# A nanobody against a LppA family lipoprotein

The surface covered by this nanobody was made mostly of β-strands, with a few adjoining loop residues, and it mixed small, charged and aromatic side chains. It belonged to a LppA family lipoprotein from Kineosporia. All structures and binding effects described here were predicted by computation, and none was measured in a laboratory.

Target sequence: MSASMSQADAEKELQSRPSYEQGSKDYLAMLAEMRGVFDELAPDLKWTQKEPAEVSSGICAPPFQKIEAAESGTFEAGYAQGSTPDAAWPEAKQKLIDIAAQYGFTVVNELRDAPQDRAITISNGQDGTVEFGDYGNTTLAVNGSCLLHENATSGNPSGG

Starting nanobody: QVQLVESGGGSVQAGGSLRLSCAASGTITRIEAMGWFRQAPGKEREGVAALNIRNGRAYYADSVKGRFTVSLDNAKNTVYLQMNSLKPEDTALYYCAAALGITIMFFDEELYDYWGQGTQVTVSA

Residues were numbered sequentially along each chain, without an antibody numbering scheme. Each mutant was made from the template, meaning the best design at that point, and compared with it.

## M105S

Versus the starting template, M105S was predicted to bind better. In CDR3, Met105 had rested against target Glu76, Gly78, Tyr79 and Thr139. Serine instead hydrogen-bonded to Glu76, while neighbouring binder Ile104 left target Thr74 and settled against Glu76, Gly78 and Thr139. A small hydroxyl side chain probably suited the acidic partner and made room for its neighbour. This mutant became the template.

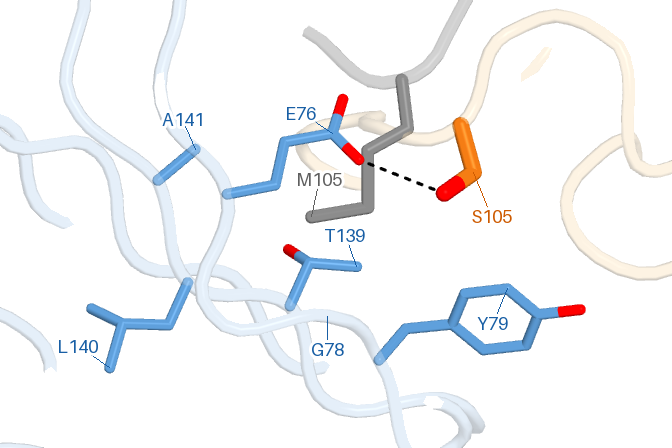
M105S beside target Glu76, Gly78, Tyr79 and Thr139, with the old side chain gray, the new one orange and target residues blue. Only one of the repeated predictions is pictured each time, with dashes for its possible hydrogen bonds; the text follows the consensus of the predictions, so the two can differ.

## R54K

Relative to the template, R54K made the predicted interaction far weaker. Arg54 in CDR2 had formed a salt bridge with target Glu131, and with lysine the nanobody could not be placed reliably. Positive charge alone was apparently insufficient, and arginine's reach or flat end group may have mattered.

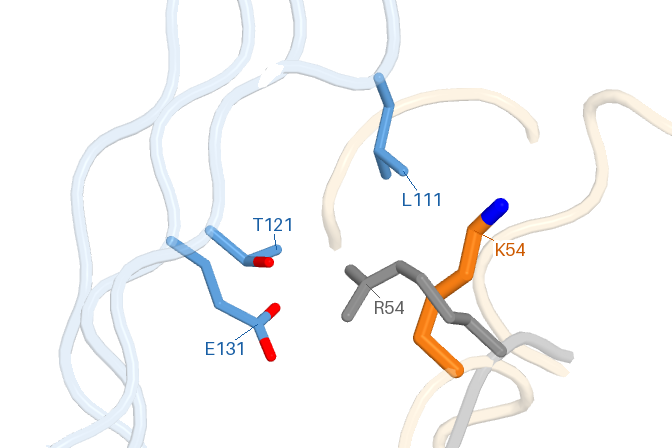
R54K with target Leu111, Thr121 and Glu131.

## G101L

Incorporating G101L was expected to reduce affinity. Gly101 in CDR3 had only grazed target Arg112 and Tyr135, whereas leucine lay against Gly133, Asp134, Tyr135, Asn137 and Thr139. Among other shifts, binder Ile104 left target Gly78 and Thr139, and binder Glu110 lost a backbone hydrogen bond to target Asn137. The added packing seemingly came at a cost to the surrounding loop.

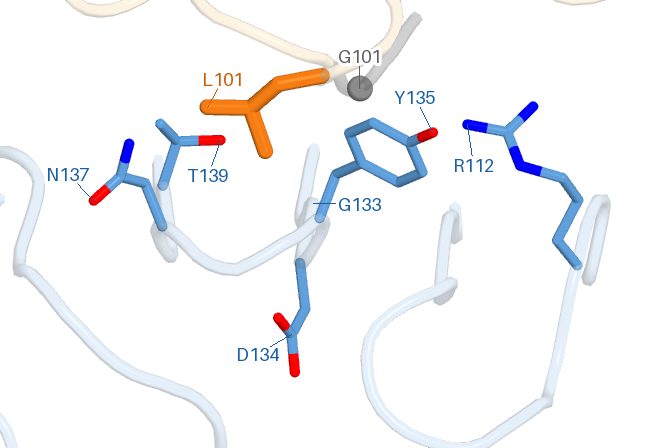
G101L with target Gly133, Asp134, Tyr135, Asn137 and Thr139.

## I102P

For the I102P mutant, computed affinity fell far below the template's. Ile102 in CDR3 had packed against target Ala119 and Phe132 and made a backbone hydrogen bond to Thr139. No dependable complex emerged with proline, which lacks an amide hydrogen and restricts the backbone, both plausible handicaps beside a β-strand.

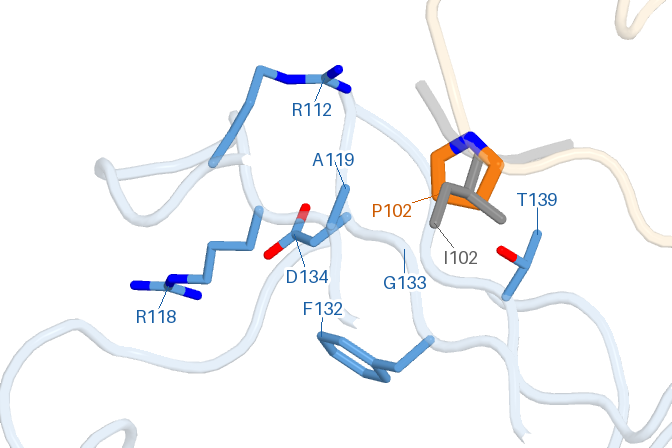
I102P with target Ala119, Phe132 and Thr139.

## L100I/E110V/D113F

Scoring L100I/E110V/D113F suggested much poorer predicted binding. In CDR3, Leu100 and Asp113 had both leaned on target Tyr135, and Leu100 had made a backbone hydrogen bond to target Arg112. Binder Glu110 had hydrogen-bonded to target Tyr79, Gln81 and Asn137. Valine's side chain offered no such polar bonding, but with three mutations and no trustworthy structure, the cause remained open.

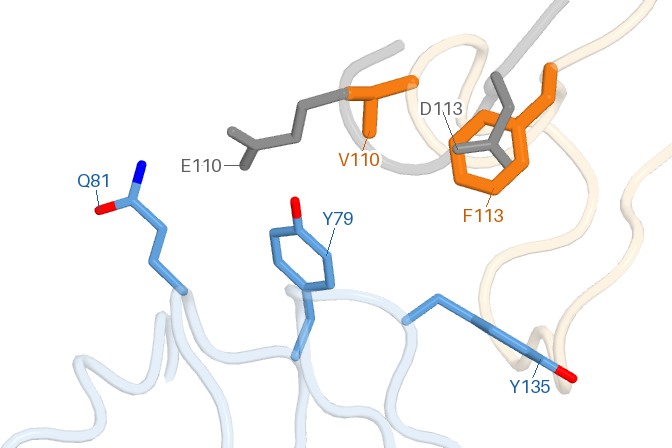
E110V and D113F with target Tyr79, Gln81 and Tyr135.

## L100R

Versus the template, L100R was modelled as binding worse. Arginine kept the CDR3 leucine's contact with target Tyr135 and added a hydrogen bond to it, but the backbone bond to target Arg112 disappeared. Bringing another positive charge near Arg112 may have been unfavourable.

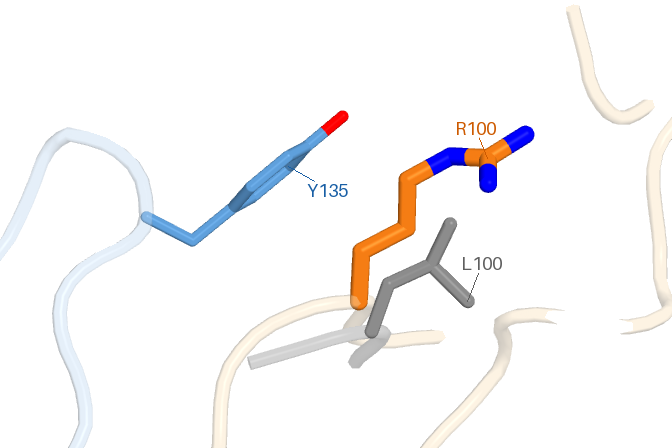
L100R with target Tyr135.

## R54Y/N55D/T103G

Relative to the template, R54Y/N55D/T103G strengthened the predicted interaction. In CDR2, Tyr54 gave up the salt bridge to target Glu131, lying instead against target Leu111 and Thr121 and hydrogen-bonding to the latter. Binder Asn55 had merely brushed Glu131, while Asp55 bonded to target Asn143 despite sitting near Glu131's like charge. In CDR3, Thr103 had lacked a steady contact, but Gly103 made a backbone hydrogen bond to Glu131.

Binder Asn52 also bonded to Glu131, and binder Arg57 reached target Asp127 and Asn143, although binder Ile104 lost packing. A wider hydrogen-bond network had plausibly replaced one ion pair, though no single mutation could be credited. All three joined M105S in the template.

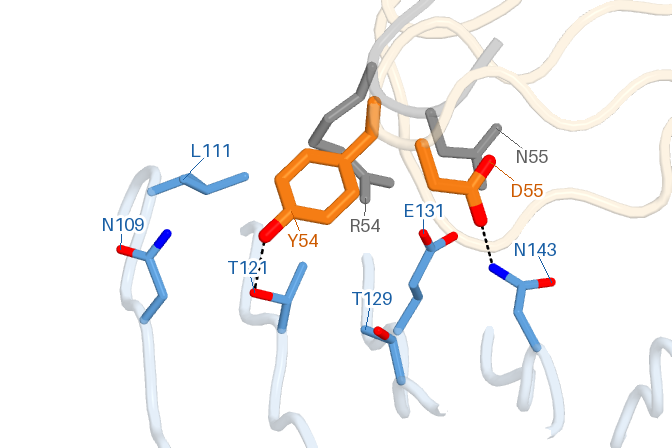
R54Y and N55D with target Leu111, Thr121, Glu131 and Asn143.

## I104F

Incorporating I104F was predicted to lower affinity. Ile104 in CDR3 now only skimmed target Glu76 and Thr139. Phenylalanine pressed against Thr139, and its neighbours gained backbone hydrogen bonds. However, binder Asp55 lost its bond to target Asn143, binder Tyr59 lost its hold on target Thr74, and binder Asp108 approached the like-charged Glu76. The ring may have favoured CDR3 at CDR2's expense.

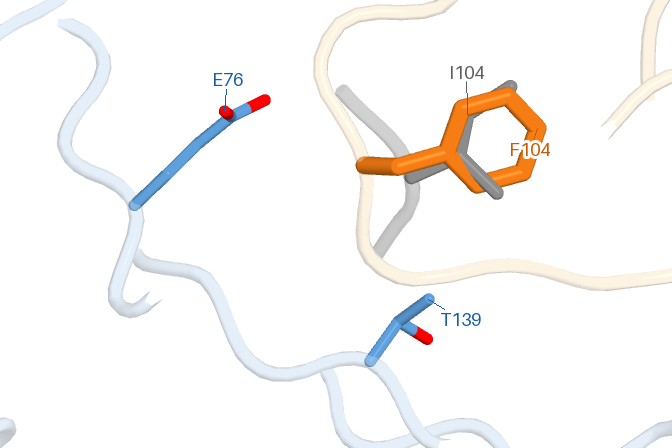
I104F with target Glu76 and Thr139.

## R30S/I53T/D108N

For the R30S/I53T/D108N mutant, predicted affinity dropped steeply from the template's. Arg30 in CDR1 had lain against target Arg112 and formed a salt bridge with Asp117, whereas serine scarcely reached Arg112. In CDR3, Asn108 kept little of the aspartate's contact with target Tyr79, and CDR2 position 53 had no stable contact in either form. Binder Tyr59 and Asp113 also lost contacts. The missing salt bridge was a likely contributor, but was not tested alone.

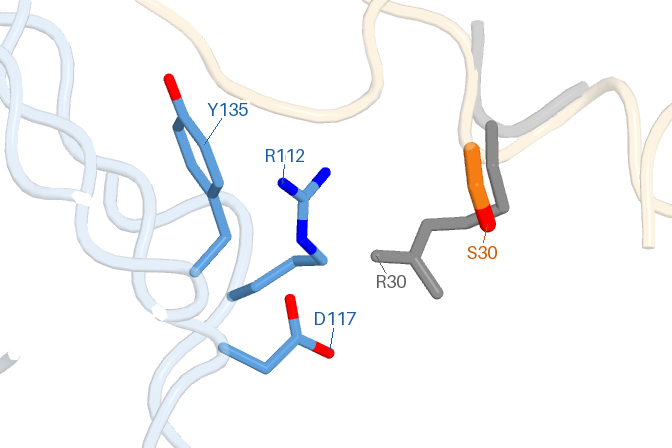
R30S with target Arg112, Asp117 and Tyr135.

## G101L on the updated template

Scoring G101L on this template suggested roughly unchanged predicted binding. Where glycine had hardly touched target Tyr135, leucine again met the same five target residues as before. Meanwhile, binder Ile102 left target Phe132 and binder Asp113 left Tyr135. Gains and losses appeared to cancel, and glycine was retained.

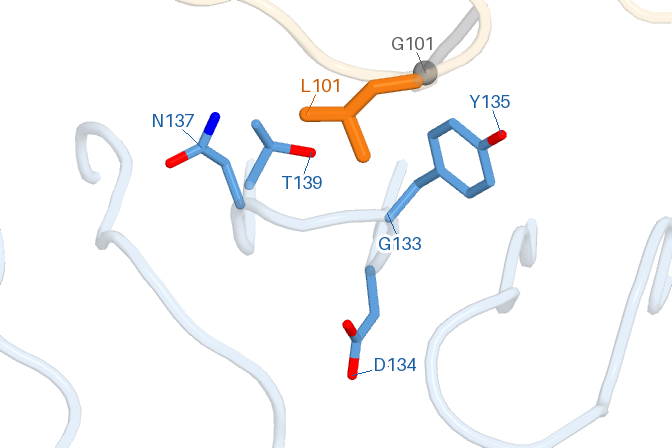
G101L with target Gly133, Asp134, Tyr135, Asn137 and Thr139.

## R30S/Y54I/D55N

Versus the template, R30S/Y54I/D55N was predicted to bind far worse, with no reliable bound arrangement. It replaced the binder side chains that had paired with target Asp117 and hydrogen-bonded to Thr121 and Asn143. Both mutants containing R30S fared very poorly, which was consistent with a role for Arg30 but did not isolate it.

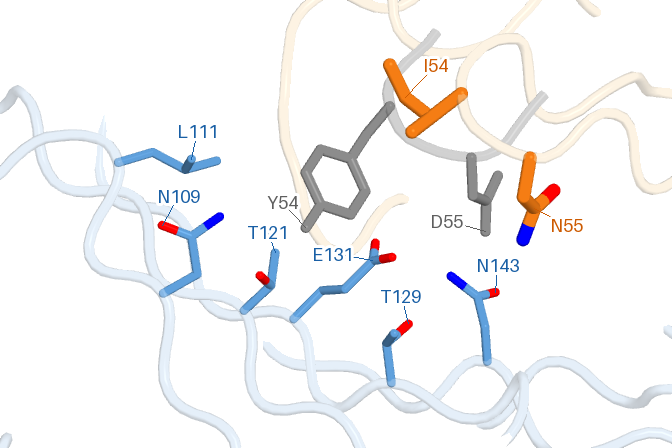
Y54I and D55N with target Leu111, Thr121, Glu131 and Asn143.

## G101W

Incorporating G101W was expected to cut affinity sharply. Glycine had made only glancing contact with target Tyr135, and the tryptophan mutant had no convincing placement. Leucine had already displaced other contacts from this CDR3 position, so the larger indole probably exceeded the available space.

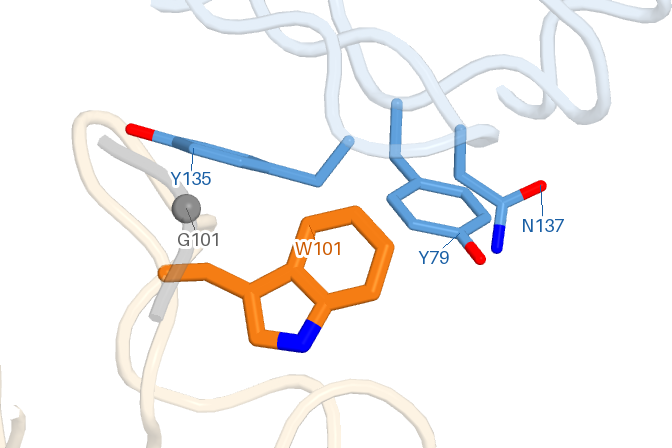
G101W with target Tyr79, Tyr135 and Asn137.

## Y54D/R57L/I102M

For the Y54D/R57L/I102M mutant, modelled affinity fell far below the template's, and its position on the target was uncertain. Aspartate removed the ring that had covered target Leu111 and Thr121, adding negative charge near Glu131. Binder Arg57 had hydrogen-bonded to the backbone of target Asp127 and Gly144, which a leucine side chain could not do. Flexible methionine replaced the branched isoleucine seated on target Ala119, Ile120, Glu131 and Phe132. Any of these could have contributed.

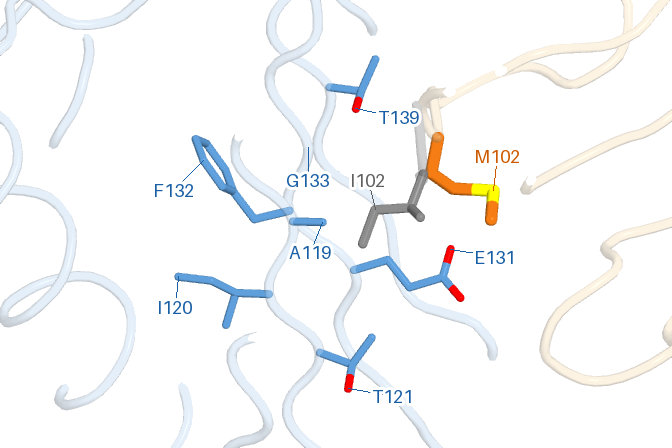
I102M, with the mutant laid onto the template's pose, beside target Ala119, Ile120, Glu131 and Phe132.

## L100R on the updated template

Scoring L100R here pointed to much poorer predicted binding. This time arginine preserved the backbone hydrogen bond to target Arg112 but lost the packing against Tyr135. On both templates, leucine held both partners and arginine only one, although the contacts did not explain why this penalty was larger.

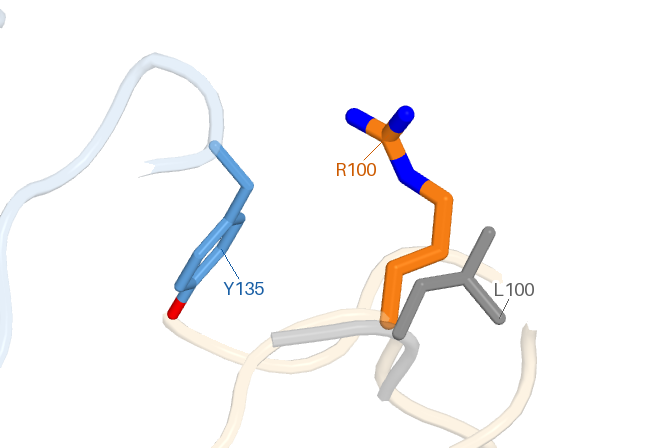
L100R with target Tyr135.

## E32D

Versus the template, E32D was computed to bind worse. Both acids at this CDR1 position formed a salt bridge with target Arg112, and binder Glu110 even gained packing against target Tyr79. The contacts thus left the decline unexplained, though the shorter aspartate may have paired with poorer geometry.

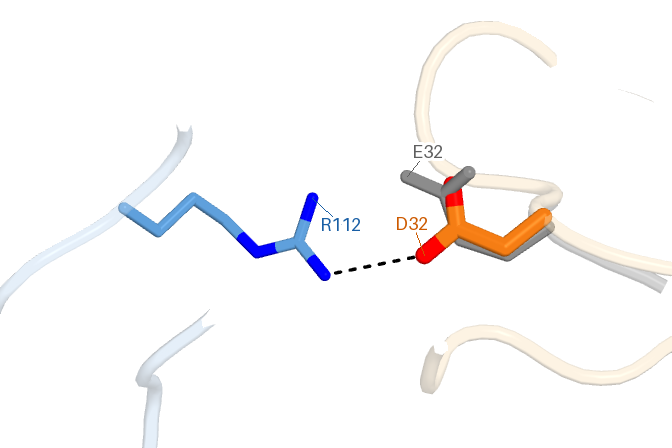
E32D with target Arg112.

## G103S

Relative to the template, G103S made the predicted interaction far weaker. Gly103 in CDR3 had made a backbone hydrogen bond to target Glu131, and no well-defined complex was obtained with serine. That close approach may have required glycine's size or backbone freedom, since the earlier threonine had not engaged the target steadily.

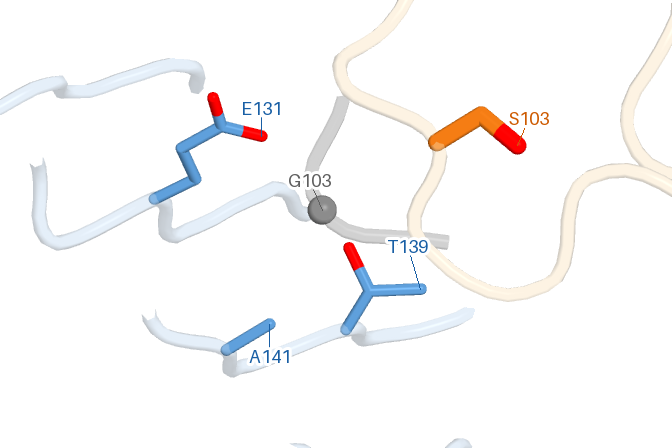
G103S with target Glu131, Thr139 and Ala141.

## The resulting design: R54Y/N55D/T103G/M105S

The best design carried R54Y/N55D/T103G/M105S. It was predicted to bind far better than the starting nanobody, and its interface was modelled with confidence.

Final nanobody: QVQLVESGGGSVQAGGSLRLSCAASGTITRIEAMGWFRQAPGKEREGVAALNIYDGRAYYADSVKGRFTVSLDNAKNTVYLQMNSLKPEDTALYYCAAALGIGISFFDEELYDYWGQGTQVTVSA

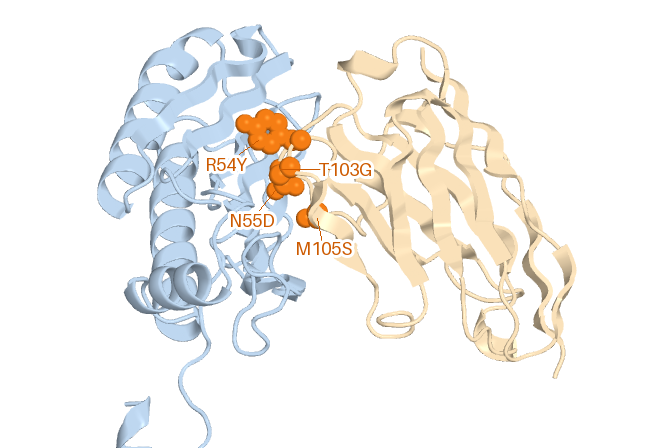
The whole final complex, with the target pale blue, the binder pale orange and side chains that differ from the start as orange spheres.

## What the predictions favoured

Against this target, the predictions favoured contacts from all three binder loops. CDR1 supplied long, complementary charges, with Arg30 facing target Asp117 and Glu32 facing target Arg112. CDR2 did best with aromatic Tyr54 over target Leu111 and Thr121, while binder Asn52, Asp55, Arg57 and Tyr59 spread hydrogen bonds around target Glu131 and Asn143. Support for Arg30 and this CDR2 arrangement came from contacts and combined mutations, so individual contributions remained uncertain.

In CDR3, the preference was for hydrophobic Leu100 against target Tyr135 and Ile102 against the strands around target Ala119 and Phe132. Small residues suited the target's glutamates, with Gly103 bonding to Glu131 and Ser105 to Glu76. Binder Asp108, Glu110 and Leu111 completed the interface around target Tyr79.

The changes to avoid in the binder were a shorter acid at 32, lysine at 54, arginine at 100, proline at 102, even a small side chain at 103, and aromatic bulk at 101 or 104. Extra packing at those last two positions brought no predicted benefit when contacts elsewhere were lost.